Mutating an antibody Fv against arsenate reductase

A cysteine in an arginine-flanked stretch of loop marked the binding site on our target, arsenate reductase (glutaredoxin) from Riemerella columbina. Every structure and outcome here came from computation, and nothing was measured.

Target sequence: MKTTLYHNNRCSKSRCALDYLKEHESNVEVVDLLKDNITKSQLEEVLSLLNMKPSELIRTSDKYFKDNFEQKEYSEEDYLNIMLEHPRLIQRPIVVKNNKAAIGRPLERVIEIL

Starting antibody: VH: QVQLVQSGAEVKKPGSSVKVSCKASGGSISKTRLSWVRQAPGQGLEWMGWINSKVRWANYAQKFQGRVIITADESSNTAYMELNSLKSEDTAVYYCAKGEGPSPNDPDALDDLPFDIWGQGTMVTVSS VL: DIVLTQTPLSLPVSLGDQASISCRSSQSYDDDDGDTYFHWYLQKPGQSPKLLIYKVSNRASGVPDRFSGSGSGTDFTLKISRVEAEDLGVYFCSQATPRYRLTFGAGTKLELK

Folding the sequences together gives this model.
């Protein structure tokens, strides 16, 4: 069974999730959020499995968000498009397995769905 | 109000092992990570490791890797710390400690919680 | 592992003095979401440690407002605006690493002159 990790290698929590999955899972697909283009379909699937709105998944505390986007109110579709254009703003790590998803903050949430 | 009650003091010979228990009441041992911290006489605090028993995941300080085993029994709501190959330098008070966080229903409150609940400590003396 | 360096190791005071304790981390571990898992504990003689300040500046339940914490990055400070007899003991800083490990500083003994 495939386990998908939405990964940001600059994030220490994301690297810890990768290490754990490499040690405990036999089939890990890594989607590099910094190098790979996440599709709208992928992001919508993740949001559905997490049961989250785009406004809840986007990292509004990030300096880039604050500097470039914080001064306006946005629709949920706007937040989705911002994350598609700027994947660094997607909370990470995200793990998907068996039609379940979890954000690895803390990593125990990921362990629970494996 | 969660309370942690530890087993009684022990006197051990070098080369032996000790297993200290930590029983929780008023809350579940498995909800958040439970740590073991020791303090040699007149010395500071030294973190040994923790367990999250819900997901059976443990981490150990590098110094204790290979000598310490932390386990938990959810049915008795009790955690254990076993330290092997004891030396006189292992003479210390051993504490269990955990955080419950500001909200027990907030999943984000589980990560890297401070220790707001401490056991009373267990003195382990290693002498020939 | 992180090394936490506390200064001073001993802090003699008179009751009513201001006191300041410093803790310097060997690495910065600010969470991307703005959280810093840096805490202060007080251990009175013969007692278990007790949580005093969590996440840099938040007072634990029952901690008087004469205690305050501050800092960011690698530099953290605990201040006591007016020392009382019940404040005497050993203060430990603590920080969690990204790999879910913890460390303590060596402690600062707050004691009467």
């Amino acid at each position: 069974m495939k386990t998908t990790l939405y990964h940001n290698n600059r994030c220490s929590k994301s690297r810890c999730a990768l290490d754990y999955l490499k040690e405990h899972e036999s089939n890990v697909e890594v989607v590099d959020l910094l190098k790979d283009n996440i599709t709208k379909s992928q992001l919508e699937e993740v949001l559905s499995l997490l049961n989250m709105k785009p406004s809840e998944l986007i990292r509004t505390s990030d300096k880039y968000f604050k500097d470039n986007f914080e001064q306006k109110e946005y629709s949920e579709e706007d937040y989705l498009n911002i994350m598609l254009e700027h994947p660094r703003l997607i909370q990470r790590p995200i793990v998907v397995k068996n039609n379940k998803a979890a954000i690895g903050r803390p990593l125990e949430r990921v362990i629970e769905i494996l | 109000q969660v309370q942690l009650v530890q087993s009684g003091a022990e006197v051990k010979k070098p080369g032996s092992s000790v297993k200290v228990s930590c029983k929780a009441s008023g809350g579940s041992i498995s909800k958040t990570r439970l740590s073991w911290v020791r303090q040699a006489p007149g010395q500071g605090l030294e973190w040994m490791g923790w367990i999250n028993s819900k997901v059976r995941w443990a981490n150990y300080a590098q110094k204790f890797q290979g000598r310490v085993i932390i386990t938990a029994d959810e049915s008795s709501n009790t955690a254990y710390m076993e330290l092997n190959s004891l030396k006189s330098e292992d003479t210390a008070v051993y504490y269990c400690a955990k955080g419950e966080g500001p909200s027990p229903n907030d999943p984000d409150a589980l990560d890297d919680l401070p220790f707001d609940i401490w056991g009373q400590g267990t003195m382990v003396t290693v002498s020939s | 592992d992180i090394v936490l360096t506390q200064t001073p190791l001993s802090l003699p005071v008179s009751l009513g003095d201001q006191a300041s304790i410093s803790c310097r981390s060997s690495q910065s571990y600010d969470d991307d979401d703005g959280d810093t898992y840096f805490h202060w504990y007080l251990q009175k003689p013969g007692q278990s440690p007790k949580l005093l300040i969590y996440k840099v500046s938040n007072r634990a339940s029952g901690v008087p407002d004469r205690f305050s914490g501050s800092g960011s990055g690698t530099d953290f400070t605990l201040k006591i605006s007016r020392v009382e007899a019940e404040d005497l003991g050993v203060y430990f800083c603590s920080q969690a690493t990204p790999r879910y490990r913890l460390t303590f500083g060596a402690g600062t003994k707050l004691e009467l002159k």

The prefixes H: and L: denote the heavy and light chains, each numbered sequentially; unprefixed residues belong to the target. That cysteine, C11, lay in a basic region with K13, R59, R92 and R105, which faced antibody aspartates. The heavy chain also covered a helix bearing E108 and E112. Each candidate was compared with the best design so far, the parent sequence.

1. We began with H:K31→R/H:N52→V/H:P102→Y/H:N105→T. Of the old residues, only H:N52 had a steady contact, hydrogen-bonding to E108. The candidate ranked higher and became the parent sequence. H:R31 formed a salt bridge with E112, H:V52 rested on E108, and H:T105 stayed free. H:Y102 covered P106, E108, R109 and E112, hydrogen-bonding to the last. Fuller coverage of the helix probably helped, though no mutation was isolated.

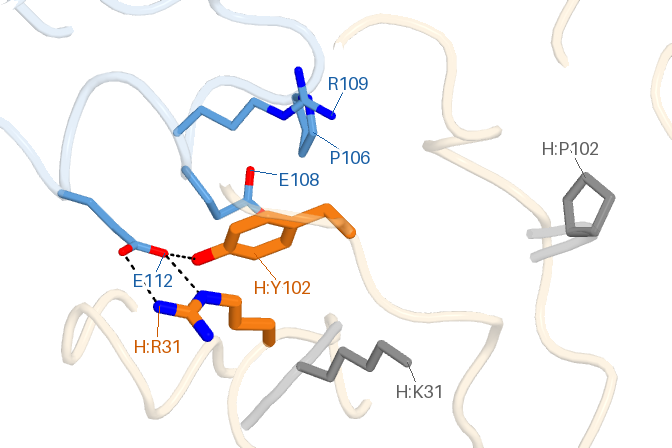
H:P102→Y and H:K31→R near P106, E108, R109 and E112, with the old binder laid onto the new pose; old side chains are gray, new ones orange and target residues blue. Here and below, any dashes link polar atoms that lie close in one sampled model; only those that persist from model to model count as bonds in the text.

2. H:R31→N/H:V52→N/H:W57→Y/H:D112→G altered contacts with, respectively, E112, E108, the patch of Y20, L107, E108 and I111, and K13. Binding was predicted to weaken greatly. H:N52 regained its hydrogen bond, but H:N31 and H:G112 lost their salt bridges, and H:Y57 reached only Y20 and I111. Less charge pairing and a smaller ring could both have contributed.

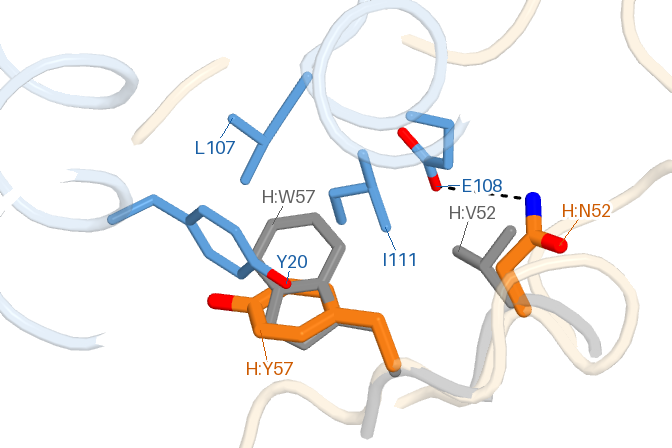
H:W57→Y and H:V52→N beside Y20, L107, E108 and I111.

3. In H:V52→I/H:D111→N, the valine had rested on E108, while the aspartate had paired with K13 and touched R105. This candidate ranked far lower. No reliable pose emerged, so crowding by isoleucine and loss of the negative charge remained conjectures.

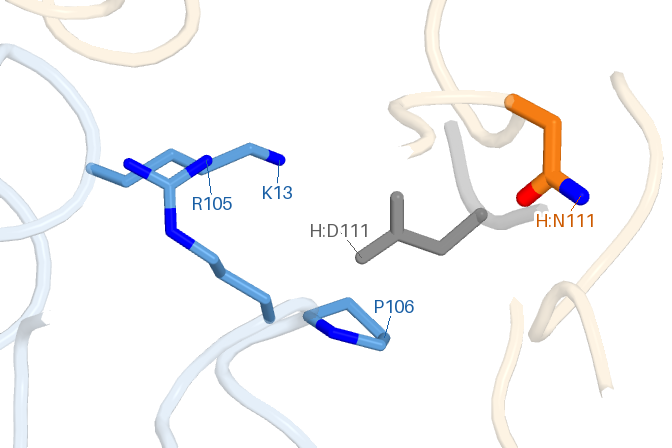
H:D111→N with K13, R105 and P106.

4. Next came H:R31→K/L:P98→I, replacing a partner of E112 and a proline lying against K13. The pair was expected to reduce affinity. Neither new residue held a steady contact, and H:Y102 left E108 and R109. Lysine had also missed E112 in the starting design, suggesting that arginine's reach mattered.

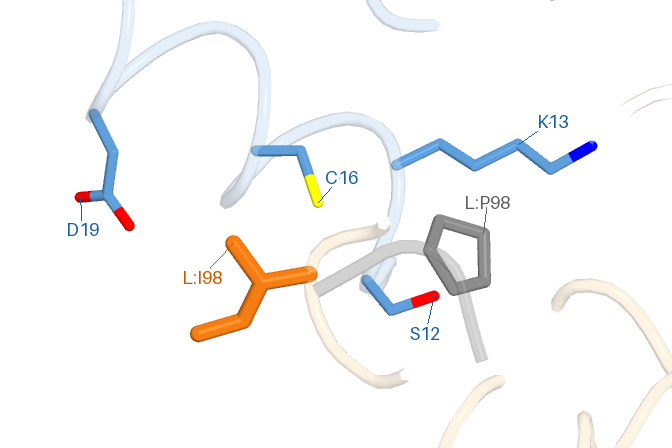
L:P98→I with S12, K13, C16 and D19.

5. H:Y102→F/L:R99→Y changed the tyrosine on the helix and an arginine that touched C16 and paired with D19, close to the like charge of R15. The mutations were predicted to destabilize the complex. Lacking a hydroxyl, H:F102 lost the E112 hydrogen bond, along with the R109 contact; L:Y99 only grazed D19. Either change might have been responsible.

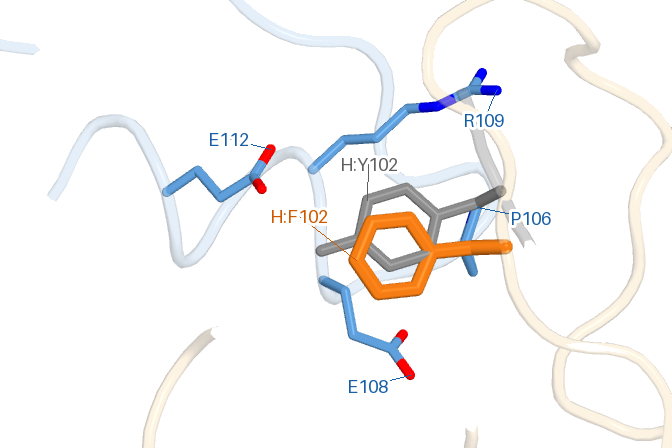
H:Y102→F against P106, E108, R109 and E112.

6. Before L:D31→P/L:R99→K, the aspartate lay against S12 and the arginine met R15, C16 and D19. The resulting design ranked lower. Its pose shifted: L:P31 had no steady partner, L:K99 merely brushed C16, and H:Y102 left E108 and E112. Proline may have reshaped CDR-L1, and keeping a positive charge did not preserve the D19 bridge.

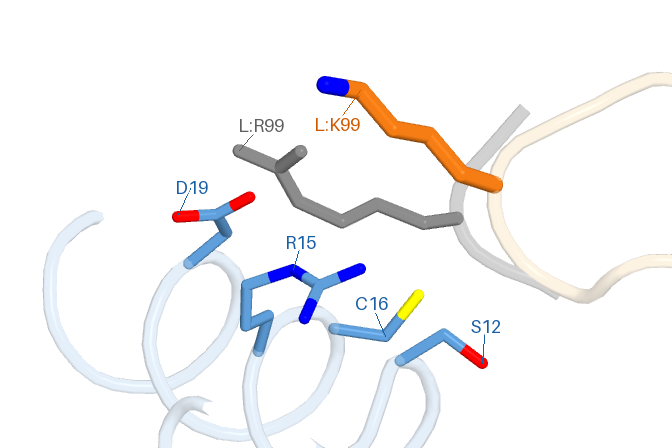
L:R99→K near S12, R15, C16 and D19.

7. H:R33→L/H:V55→S/H:S103→I/L:Y37→R replaced, in order, a salt bridge to E108, packing against I111 and E112, a backbone hydrogen bond to R109, and a hydrogen bond to K13. Together they were expected to hurt badly. The antibody adopted a different pose, with the new heavy-chain residues disengaged and L:R37 skimming S12. Too many anchors had probably gone at once.

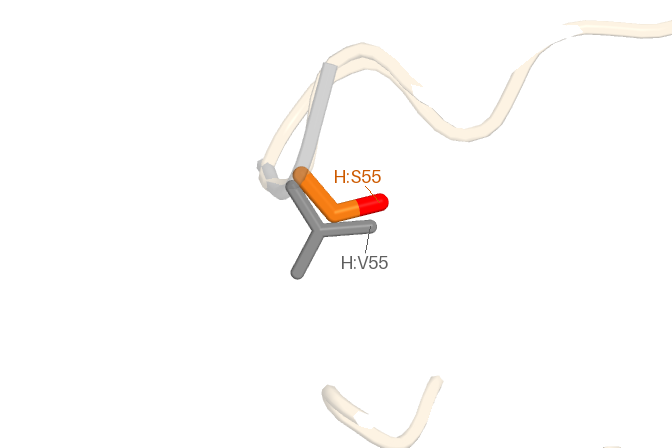
H:V55→S, with the old binder laid onto the new pose and no target residue near enough to draw.

8. With H:R33→Y/H:S103→D/H:P107→A/H:D111→S, the affected contacts were to E108, R109, M52, and K13 with R105. A large drop in affinity was expected. The complex could not be modelled with confidence; removing charged partners from both regions of the site was one plausible cause.

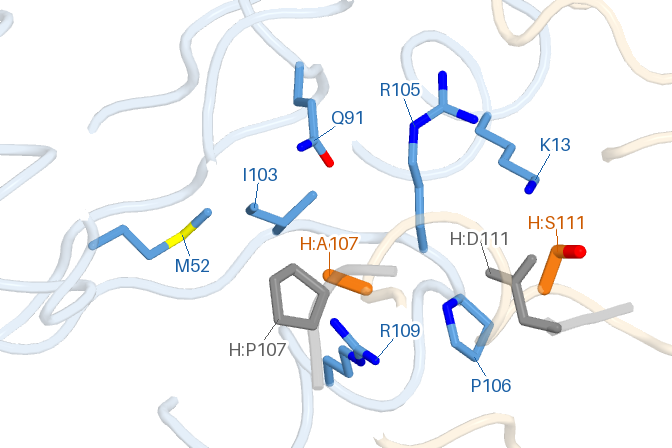
H:P107→A and H:D111→S, laid onto the parent's pose, among K13, M52, Q91, I103, R105, P106 and R109.

9. H:P107→L/L:D31→H exchanged residues that had touched M52 and S12. Predicted binding weakened sharply. H:L107 came near M52, E56, Q91, I103 and R105 without settling against any, L:H31 grazed R10, and H:Y102 left E108 and E112. Leucine's shape may have fitted poorly, or the basic region may have favored aspartate.

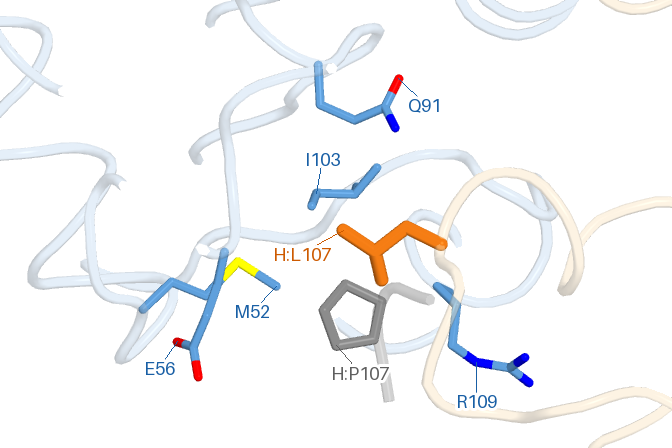
H:P107→L among M52, E56, Q91, I103 and R109.

10. H:R33→K/H:V55→Y involved the arginine paired with E108 and the valine against I111 and E112. The candidate ranked far below the parent sequence. Without a dependable pose, we could only suspect that lysine was too short or tyrosine too bulky.

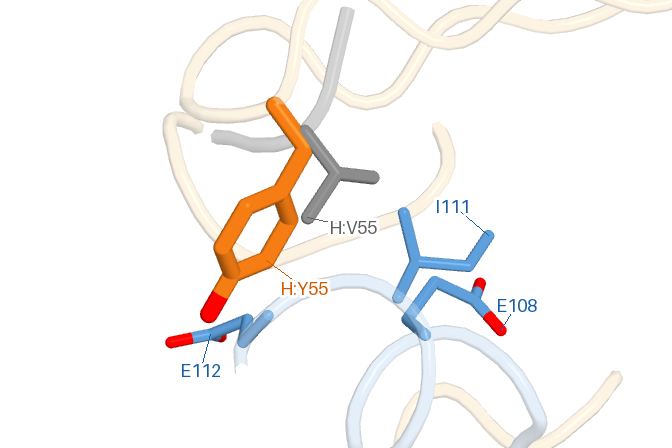
H:V55→Y, laid onto the parent's pose, beside E108, I111 and E112.

11. In H:D108→L/L:D33→Y, the first aspartate had no steady contact, while the second touched C11 and bridged R59, R92 and R105. The change was predicted to destabilize the complex severely. H:L108 remained free. L:Y33 lay against those arginines and hydrogen-bonded to the R92 backbone, but the pose shifted and H:Y102 left E108 and E112. A neutral ring apparently substituted poorly for a carboxylate.

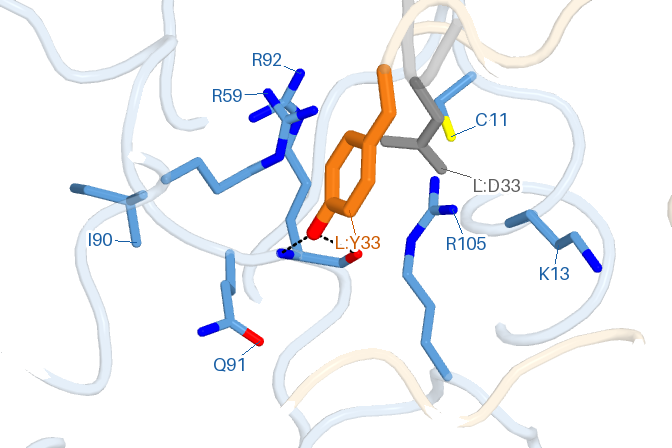
L:D33→Y with C11, K13, R59, I90, Q91, R92 and R105.

12. H:Y102→D/H:P104→Q replaced the tyrosine spanning P106 to E112 and a proline that just reached E112. This was expected to reduce affinity greatly. Neither newcomer engaged the target, and the backbone hydrogen bonds from H:S103 and H:D106 to R109 disappeared. Aspartate offered little packing surface and was probably repelled by the glutamates.

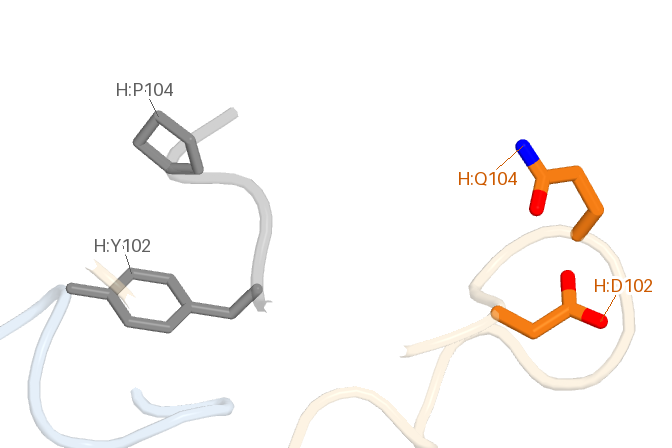
H:Y102→D and H:P104→Q, with the old binder laid onto the new pose and no target residue within drawing range.

13. H:Y102→L/H:S103→G/H:D111→E/L:D33→V altered that tyrosine, its R109-bonded neighbor, and the aspartates serving K13 and the arginine cluster. The ranking fell steeply. H:L102 and H:G103 lost contact, H:E111 only brushed R105 and P106, and L:V33 retained just R59. Losses across the site likely added up; even glutamate, with its charge intact, missed K13.

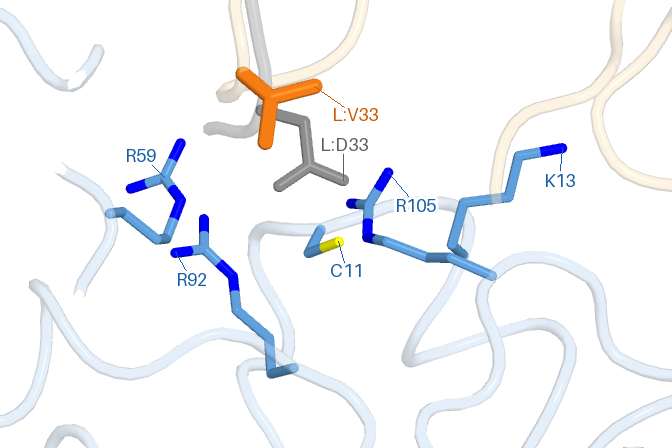
L:D33→V with C11, K13, R59, R92 and R105.

14. H:P107→I/L:R99→M changed the proline on M52 and the arginine beside R15, C16 and D19. The pair was predicted to strengthen binding and was carried forward. H:I107 met both M52 and E56, while L:M99 kept C16 and gave up the D19 bridge. Isoleucine may have fitted more snugly than leucine. Methionine perhaps relieved repulsion from R15 while keeping packing that tyrosine and lysine had not, but neither mutation was tested alone.

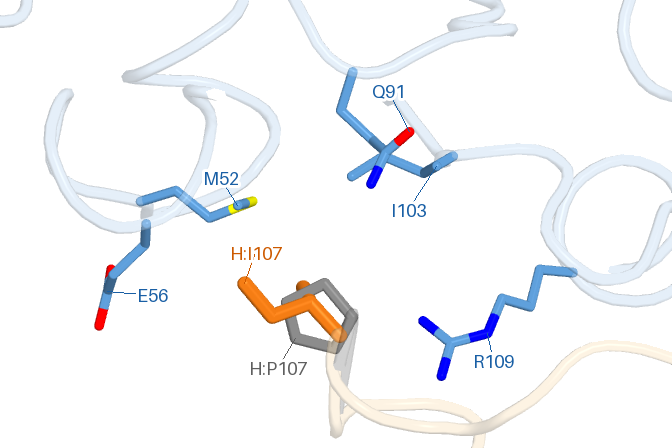
H:P107→I among M52, E56, Q91, I103 and R109.

15. H:R33→Y/H:V55→H/H:D111→M/L:D33→E replaced residues contacting E108, I111 with E112, K13, and C11 with R105. Against the new parent sequence, it ranked far lower. In a shifted pose, L:E33 bridged R59 and R105, but H:Y33 disengaged, H:H55 grazed E112, H:M111 touched only P106, and H:R31 lost E112. The broken salt bridges probably outweighed the new one.

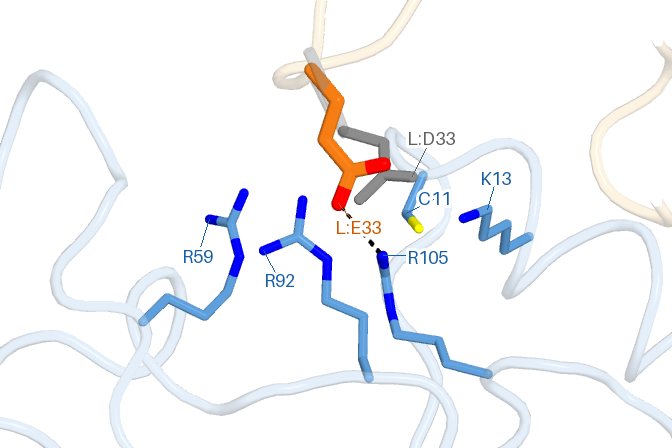
L:D33→E with C11, K13, R59, R92 and R105.

The best design was candidate 14, carrying H:K31→R/H:N52→V/H:P102→Y/H:N105→T/H:P107→I/L:R99→M. It ranked far higher than the start, with a confidently predicted interface.

Final antibody: VH: QVQLVQSGAEVKKPGSSVKVSCKASGGSISRTRLSWVRQAPGQGLEWMGWIVSKVRWANYAQKFQGRVIITADESSNTAYMELNSLKSEDTAVYYCAKGEGYSPTDIDALDDLPFDIWGQGTMVTVSS VL: DIVLTQTPLSLPVSLGDQASISCRSSQSYDDDDGDTYFHWYLQKPGQSPKLLIYKVSNRASGVPDRFSGSGSGTDFTLKISRVEAEDLGVYFCSQATPMYRLTFGAGTKLELK

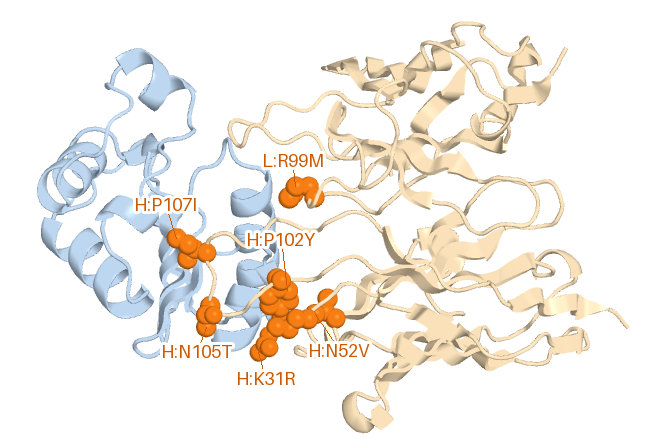
The whole final complex, with the target pale blue, the binder pale orange and side chains differing from the start as orange spheres.

Because mutations came in groups, the lessons for single positions remained inferences. On the acidic helix, the predictions favored arginines at H:31 and H:33, for E112 and E108, and a tyrosine at H:102 offering both ring and hydroxyl. Nearby, they favored compact valines at H:52 and H:55, tryptophan at H:57 over Y20, L107 and I111, and CDR-H3 backbone hydrogen bonds to R109.

In the basic region, they favored aspartates: H:D111 for K13, and L:D31, L:D32 and L:D33 for S12, R10 and R105. Isoleucine at H:107 suited M52, and neutral methionine at L:99 suited C16. The changes to avoid, by these predictions, were removing those charged anchors, even for similar residues, enlarging the valines, and pulling H:Y102 off the helix.